# Side-chain swaps in a minibinder against ribosomal RNA methyltransferase H

The target was ribosomal RNA large subunit methyltransferase H from the Patescibacteria group, or possibly one domain of it: MQKIKIITVGKMKRGPLKDLVDELRKRFGPYAKVKELVVNEHTAEILKEQDVTIMLTEEGKTMGSMTFAKTLLTWSEHGQRELTFVIAGPFGFNRDLLKHADHVLSLSPMTFPHEMAYVILLEQLYRAGTILAGKTYHY

The starting design was an 81-residue minibinder: SLSMPEYIDQFERQALALVERGGGHPAMREVVQILVRVFRFDGAGDIPESLRRLLESAAAEFLGQFEAWADREVERRRRAQ

Co-folded model of the target and the binder:
């Protein structure tokens, strides 16, 4: 089971999107262990060299679901390394944080609030999990 | 009142109309499909009312963001002319 950490820089606003994030994390359980962290500007101190760090930016690479699934296998060295996704705060990433990025990823050409980016990321990770498990994604 | 499947169809139509207004960017169409998958739960017509209200509220927030994005794209294209 792939270990995944999702870090948001700054707290998520309470409300329906945060509640939706919580519901989606329950759905994800069969495919990956997801650990959620909320941090301030000192995120670099908790990033581990042995983990693969992916920063979500509007300038990162976008990719389709099949390519994303295969890329997750490559990035994690077939599940041997934990994947850490970092969702930037409203002012983007500082230089210290960017130094720790192994990869950058874009989920859309639009900048979304934290909560929305998290929802999109969770669904993409869920779909990737079903693809890697050989399941047909229904919908 | 709409069934949940009918509500999801309405959301998709509204979101795609906003994507087209913003220029029809393929990556934005993909985001709409992702959200349709998010809102489609395996609850086969037995979705608790609290969960249904959560999904409706979240969908409304996403539509607001699509509308704001579309407005910015229309303004950007106007300025470029």
């Amino acid at each position: 089971m792939q270990k995944i950490k999702i870090i948001t820089v700054g707290k998520m606003k309470r409300g329906p999107l945060k509640d939706l994030v919580d519901e989606l994390r329950k759905r994800f359980g069969p495919y990956a262990k997801v650990k959620e962290l909320v941090v301030n500007e000192h995120t670099a101190e908790i990033l581990k060299e042995q983990d693969v760090t992916i920063m979500l930016t509007e300038e990162g690479k976008t990719m389709g679901s099949m390519t994303f699934a295969k890329t997750l296998l490559t990035w994690s060295e077939h599940g041997q390394r934990e994947l850490t996704f970092v969702i930037a705060g409203p002012f983007g990433f500082n230089r210290d944080l960017l130094k720790h990025a192994d990869h950058v990823l874009s989920l859309s050409p639009m900048t979304f609030p934290h909560e929305m980016a998290y929802v999109i990321l969770l669904e993409q990770l869920y779909r990737a999990g079903t693809i890697l498990a050989g399941k047909t994604y229904h919908y | 009142s709409l069934s949940m499947p009918e509500y999801i169809d309405q959301f998709e139509r509204q979101a795609l109309a906003l994507v087209e207004r913003g220029g029809g960017h393929p990556a934005m169409r993909e985001v709409v499909q992702i959200l349709v998958r998010v809102f489609r739960f395996d609850g086969a017509g037995d979705i608790p009312e609290s969960l249904r209200r959560l999904l409706e509220s979240a969908a409304a927030e996403f539509l607001g963001q699509f509308e704001a994005w579309a407005d910015r794209e229309v303004e950007r294209r106007r300025r470029a002319q």

## The site

The binder's second and third helices lay across a largely nonpolar surface. On the target, Pro16, Leu17 and Leu20 came from one helix, Met116, Val119 and Ile120 from another, and Pro109, Met110, Phe112 and Pro113 from a loop. Polar target residues, including Asp19, Glu123, Gln124 and Arg127, bordered them.

All structures and effects described here were computed, not measured. Each trial swapped one or two binder residues in the working design, the best version up to that point.

## Around the target's Pro109 and Met110

Trial 1 paired Gln65Glu with Trp69Tyr in helix 3. Gln65 had rested against target Pro113 and Met116, and Trp69 against target Met110. With these swaps, the binder's predicted affinity rose, and the variant became the working design. Both new residues kept the same partners, so the contacts did not explain the gain. Glutamate preserves glutamine's shape and tyrosine still offers methionine an aromatic face, but neither swap could be credited separately.

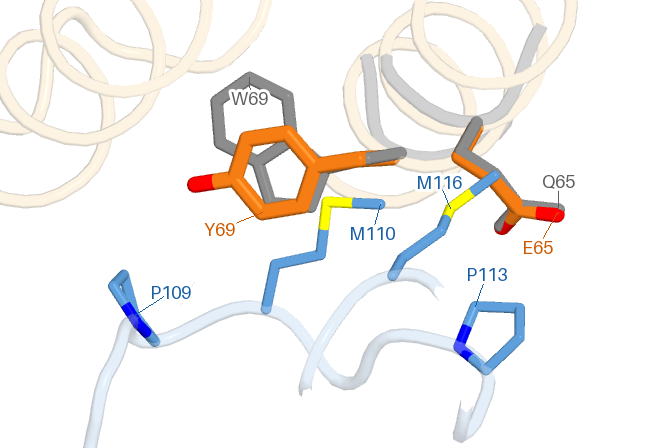
Gln65Glu and Trp69Tyr near target Pro109, Met110, Pro113 and Met116, with old side chains in gray, new ones in orange and target residues in blue. Only one of the repeated predictions is pictured each time, with dashes for its possible hydrogen bonds; the discussion ignores those that don't recur across predictions.

Trial 2 combined Arg40Thr in helix 2 with Tyr69Val. Arg40 had only grazed target Tyr139, while Tyr69 lay on target Met110. The change seemed to hurt predicted binding badly. Thr40 found no steady partner, and although Val69 still reached Met110, binder Met28 lost target Pro109. A short, branched side chain may have covered this loop less well than a ring, though the swap at 40 could also have contributed.

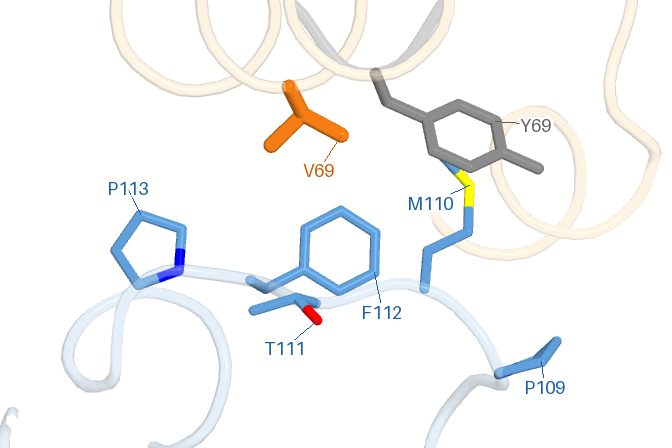
Tyr69Val beside the target loop from Pro109 to Pro113.

Trial 3 made Ala27Met in helix 2 and Arg72Tyr in helix 3. Ala27 had touched target Pro109, and Arg72 had brushed target Met110. The pair appeared inconsequential for predicted binding and was not kept. Met27 reached target Thr62 as well as Pro109, while Tyr72 made no lasting contact. Extra reach at this edge brought no evident reward.

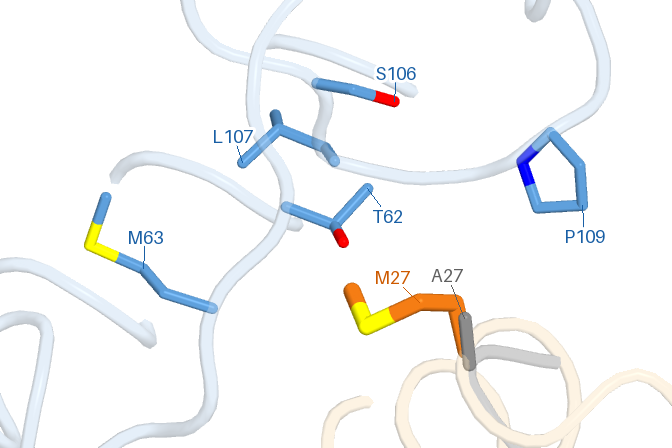
Ala27Met with target Thr62, Leu107 and Pro109.

## Helix 2 and its neighbors

Trial 4 introduced Ile34Ser in helix 2 and Glu61Arg in helix 3. Ile34 had sat against target Ile120, Glu123 and Gln124, and Glu61 against target Pro16 and Leu17. Relative to the working design, the variant was predicted to bind about the same, and it was set aside. Ser34 hydrogen-bonded to Glu123 and Gln124, while Arg61 retained only Leu17. Binder Ala27 lost target Pro109, and binder Val38 lost target Val119. The new hydrogen bonds may have offset the lost packing.

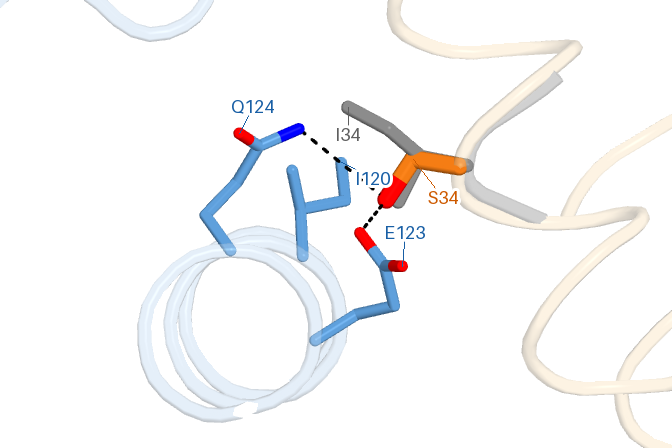
Ile34Ser facing target Ile120, Glu123 and Gln124.

Trial 5 joined Phe41Gly, in the loop after helix 2, with Tyr69Phe. Phe41 had leaned on target Arg27, and Tyr69 on target Met110. If these swaps were made, the prediction suggested, binding would be compromised. Gly41 scarcely reached Arg27, whereas Phe69 kept Met110. Losing a ring against the arginine, or loosening the loop with glycine, could have caused the drop, but so could removing the tyrosine hydroxyl.

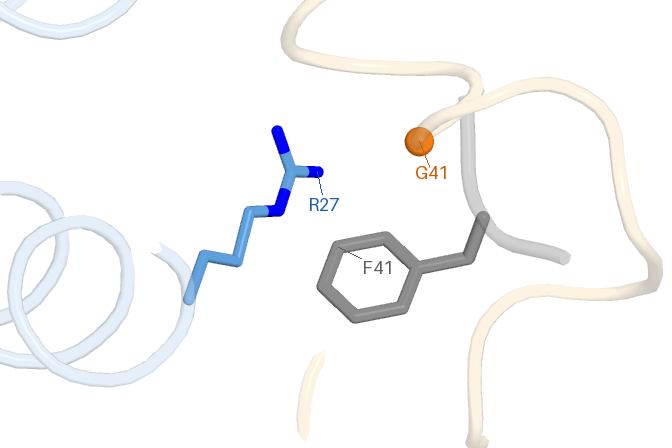
Phe41Gly next to target Arg27.

Trial 6 tested Ile34Thr with Glu65Met. Ile34 had contacted target Ile120, Glu123 and Gln124, and Glu65 target Pro113 and Met116. Once both swaps were made, the modelled interaction was severely undermined. Yet Thr34 still packed on Ile120 and Glu123 and hydrogen-bonded to Gln124, and Met65 kept both partners. The contacts offered no explanation. Since serine had been tolerated at 34, suspicion leaned toward the loss of Glu65, although the different pairings left this uncertain.

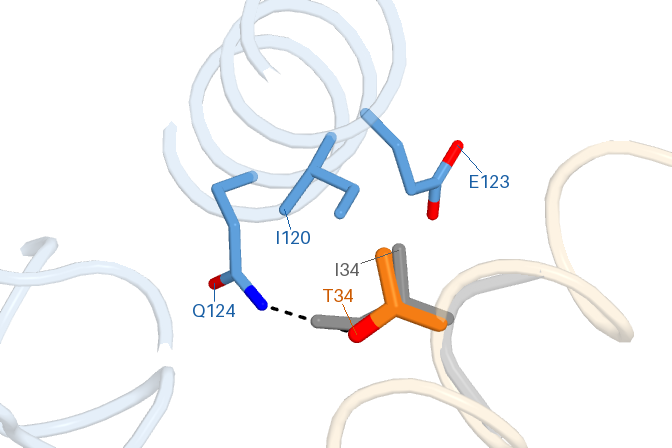
Ile34Thr among target Ile120, Glu123 and Gln124.

Trial 7 made the single swap Arg37Lys in helix 2. Arg37 had formed a salt bridge with target Glu123 and lain against target Tyr137 and the like-charged Arg127. Through this swap, predicted affinity held steady, and arginine stayed in the working design. Lys37 lost the bridge, remained near Arg127 and packed on target Tyr137 and Tyr139. Elsewhere, binder Asp42 gained a salt bridge to target Arg27, and binder Val31 reached target Ser108. The original bridge therefore seemed replaceable, perhaps because other contacts compensated.

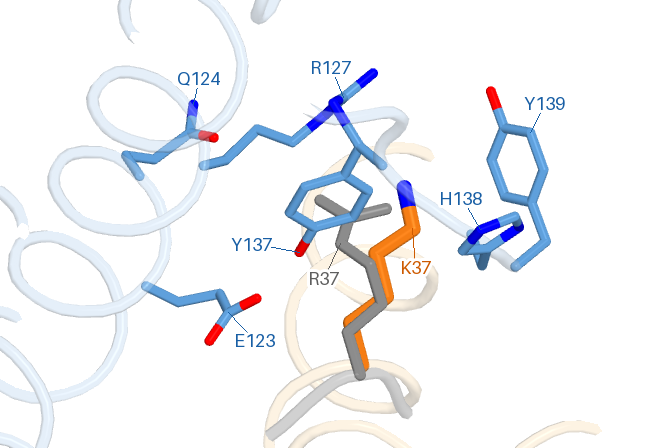
Arg37Lys near target Glu123, Arg127, Tyr137 and Tyr139.

Trial 8 changed only Val38Met, also in helix 2. Val38 had nestled among target Leu20, Leu24, Val119 and Glu123, with a backbone hydrogen bond to target Arg27. The swap seemed to hurt predicted binding. Met38 kept the packing partners and binder Val31 gained target Ser108, but the backbone bond disappeared, as did the bridge from binder Arg37 to Glu123. Valine probably filled this hollow already, so a longer side chain may have nudged the helix out of place.

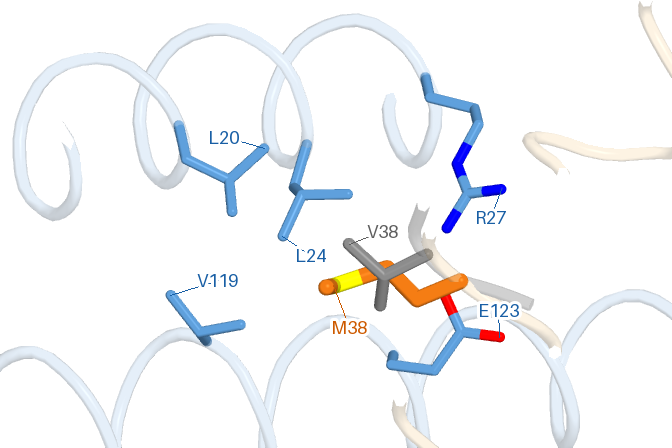
Val38Met surrounded by target Leu20, Leu24, Arg27, Val119 and Glu123.

Trial 9 combined Val31Pro in helix 2 with Glu61Ala. Val31 had touched target Phe112, and Glu61 target Pro16 and Leu17. Together they appeared to make little difference to computed binding and were not carried forward. Pro31 met target Ser108 instead, and Ala61 only skimmed target Met116. Binder Phe66 gained target Met110, while binder Val38 lost target Leu20. With both arginine and alanine accommodated in paired swaps, position 61 looked permissive.

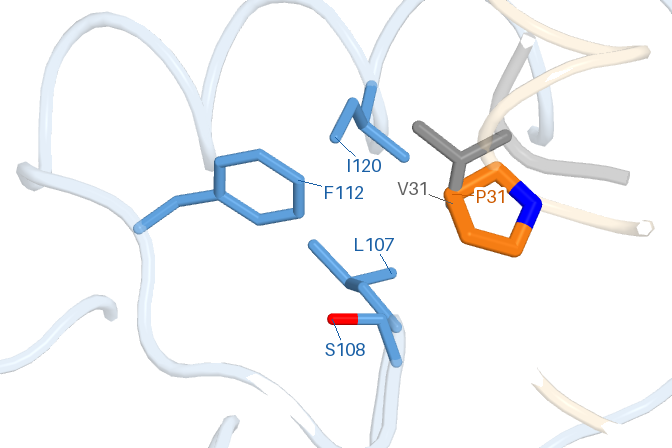
Val31Pro with target Leu107, Ser108, Phe112 and Ile120.

## Helix 3 and the patch around the target's Leu20

Trial 10 paired Leu54Trp with Tyr69Leu, both in helix 3. Leu54 had fitted against target Pro16, Asp19 and Leu20, and Tyr69 against target Met110. Compared with the working design, the variant was predicted to bind far worse. It could not be placed reliably on the target, so no new contacts could be read. Tryptophan may have been too bulky at 54, or leucine a poor substitute for the ring at 69.

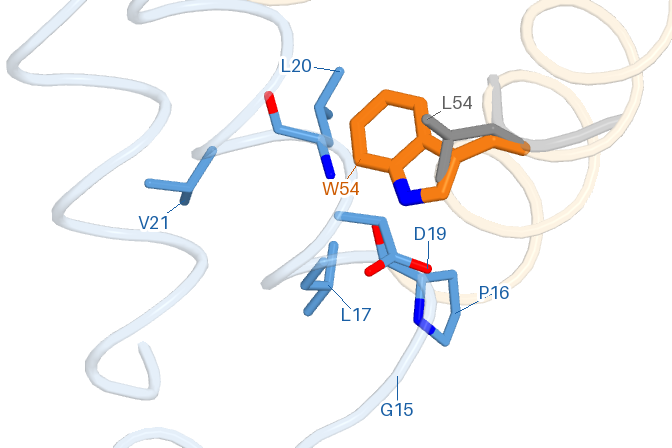
Leu54Trp, laid onto the earlier design's pose, near target Pro16, Asp19 and Leu20.

Trial 11 made Met28Ala in helix 2 and Phe62Met in helix 3. Met28 had covered target Pro109 and Met110, and Phe62 had contacted target Leu17, Phe112, Met116 and Val119. Were both swaps adopted, binding would be expected to suffer. Ala28 kept only Met110, and Met62 only Leu17 and Met116. Binder Ala58 gained target Pro16, and binder Phe66 gained Met110 and Met116. Both swaps had removed packing, so this trial alone could not assign the loss.

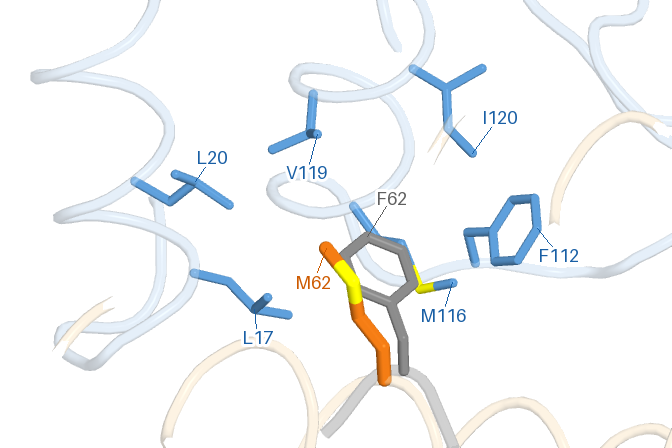
Phe62Met with target Leu17, Phe112, Met116 and Val119.

Trial 12 tried Phe62Met alone, again replacing the ring that touched target Leu17, Phe112, Met116 and Val119. Once it was made, the predicted interaction was strengthened, and this variant became the working design. Met62 held Leu17 and Met116, while binder Val31 gained target Ser108 and binder Ala58 gained target Pro16. The flexible side chain may have let the helices settle more comfortably, despite having fewer partners itself. The comparison also traced the previous trial's loss to Met28Ala, suggesting that Met28's coverage of the target loop mattered.

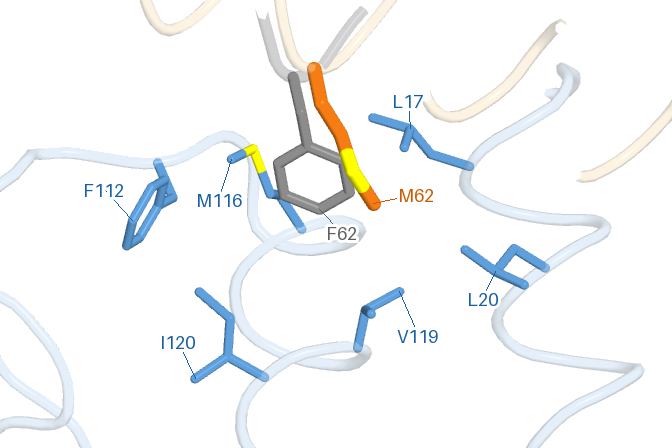
Phe62Met amid target Leu17, Leu20, Phe112, Met116, Val119 and Ile120.

Trial 13 combined Phe41Tyr with Ser57Val in helix 3. Phe41 had rested on target Arg27, and Ser57 on target Pro16. With this pair, predicted affinity fell steeply. Tyr41 hardly touched Arg27, while Val57 stayed on Pro16. Binder Leu35, Arg37 and Phe39 picked up contacts, but binder Val38 lost target Leu24, and binder Ala58 lost target Pro16 and Leu20. The binder seemed to have shifted on the nonpolar patch, and either the added hydroxyl or the branched valine could have been responsible.

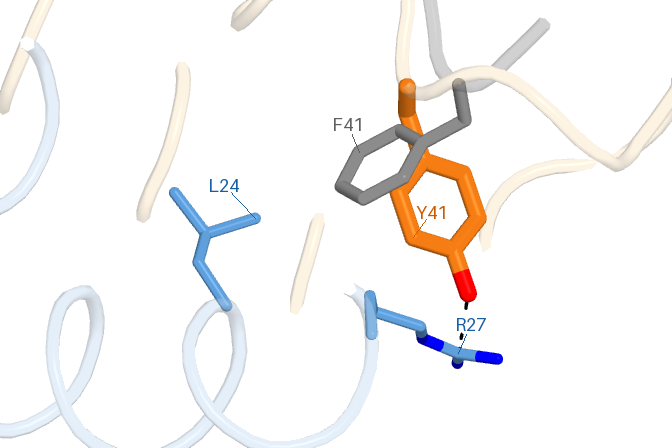
Phe41Tyr beside target Leu24 and Arg27.

Trial 14 introduced Ile34Arg and Leu54His. Ile34 had packed against target Ile120, Glu123 and Gln124, and Leu54 against target Pro16, Asp19 and Leu20. The change seemed to do heavy damage to predicted binding. Arg34 lost Ile120, and His54 retained only Asp19, now with a hydrogen bond. Binder His25 gained target Pro109. Both positions had given up nonpolar partners, and the polar bond apparently could not make up for that.

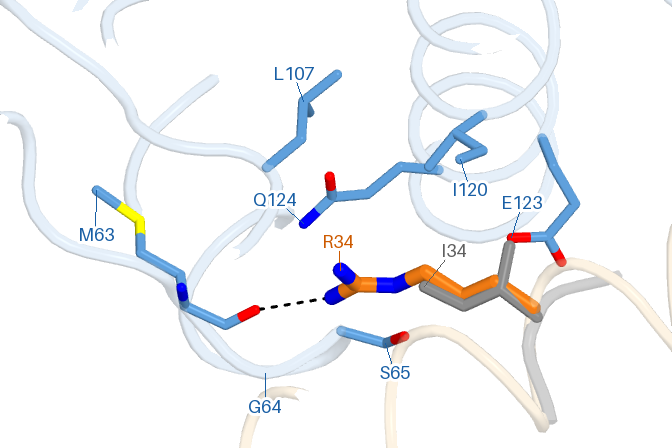
Ile34Arg near target Leu107, Ile120, Glu123 and Gln124.

Trial 15 made Leu54Asn by itself, replacing the leucine that lay on target Pro16, Asp19 and Leu20. It appeared detrimental to modelled binding. Asn54 made only glancing contact with Pro16 and Asp19. Binder Ala58 lost Leu20 and binder Val31 lost target Ser108, although binder His25 gained target Pro109. Asparagine is close to leucine in size but polar, so this position probably needed a nonpolar surface of leucine's shape.

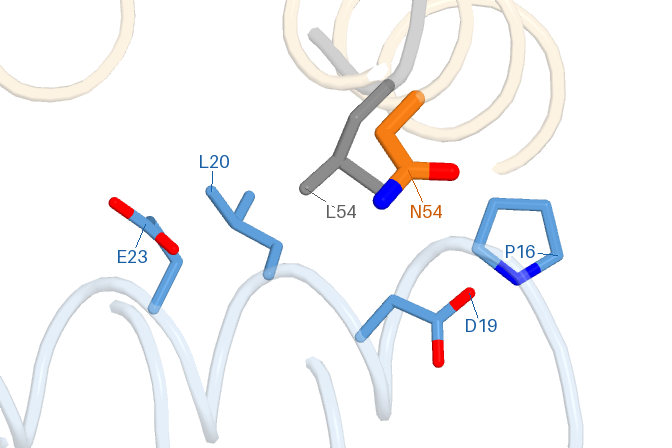
Leu54Asn opposite target Pro16, Asp19, Leu20 and Glu23.

Trial 16 tested Ala58Asp in helix 3, where the alanine had tucked against target Pro16 and Leu20. Relative to the working design, it was predicted to bind much more weakly, and no dependable arrangement of the complex emerged. Aspartate would probably have pushed a larger, charged group into a tight nonpolar spot, not far from the like-charged target Asp19.

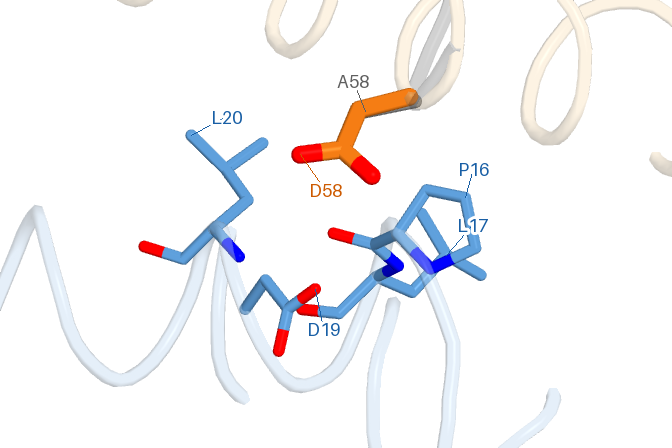
Ala58Asp, laid onto the earlier design's pose, with target Pro16, Leu17, Asp19 and Leu20.

## The whole interface

The best design overall came from trial 12 and carried Phe62Met, Gln65Glu and Trp69Tyr. It had a confidently modelled interface and was predicted to bind far better than the starting design.

Its sequence was: SLSMPEYIDQFERQALALVERGGGHPAMREVVQILVRVFRFDGAGDIPESLRRLLESAAAEMLGEFEAYADREVERRRRAQ

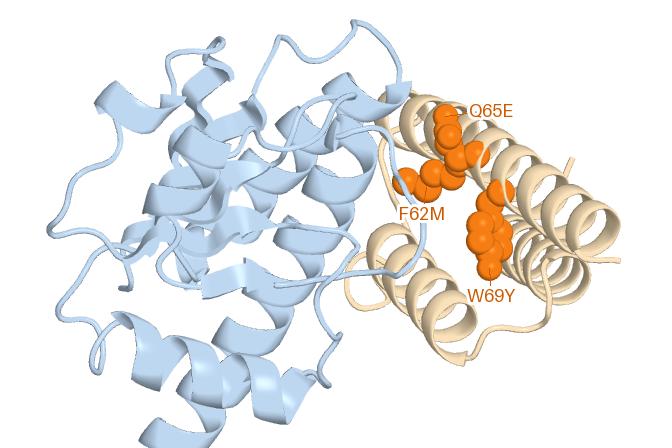
The final complex, with the target in pale blue, the binder in pale orange and side chains that differ from the start as orange spheres.

The predictions favored a binder with closely fitted nonpolar side chains over the target's Pro16, Leu17 and Leu20. That meant leucine at binder position 54, a small alanine at 58 and compact valine at 38, with methionine preferred to phenylalanine at 62, against target Leu17 and Met116. At the target loop, they favored the reach of binder Met28 over Pro109 and Met110.

Binder Glu65 against target Pro113 and Met116, Tyr69 against target Met110, and Phe41 against target Arg27 also looked worth keeping, though these were only ever changed in pairs. Binder positions 27, 31, 37, 61 and 72 seemed more forgiving, and the evidence at 34 was mixed.

The predictions argued against a polar residue at 54, a negative charge at 58, a longer side chain at 38 and a trimmed one at 28. Fit on the nonpolar surface appeared to matter more than simply adding contacts.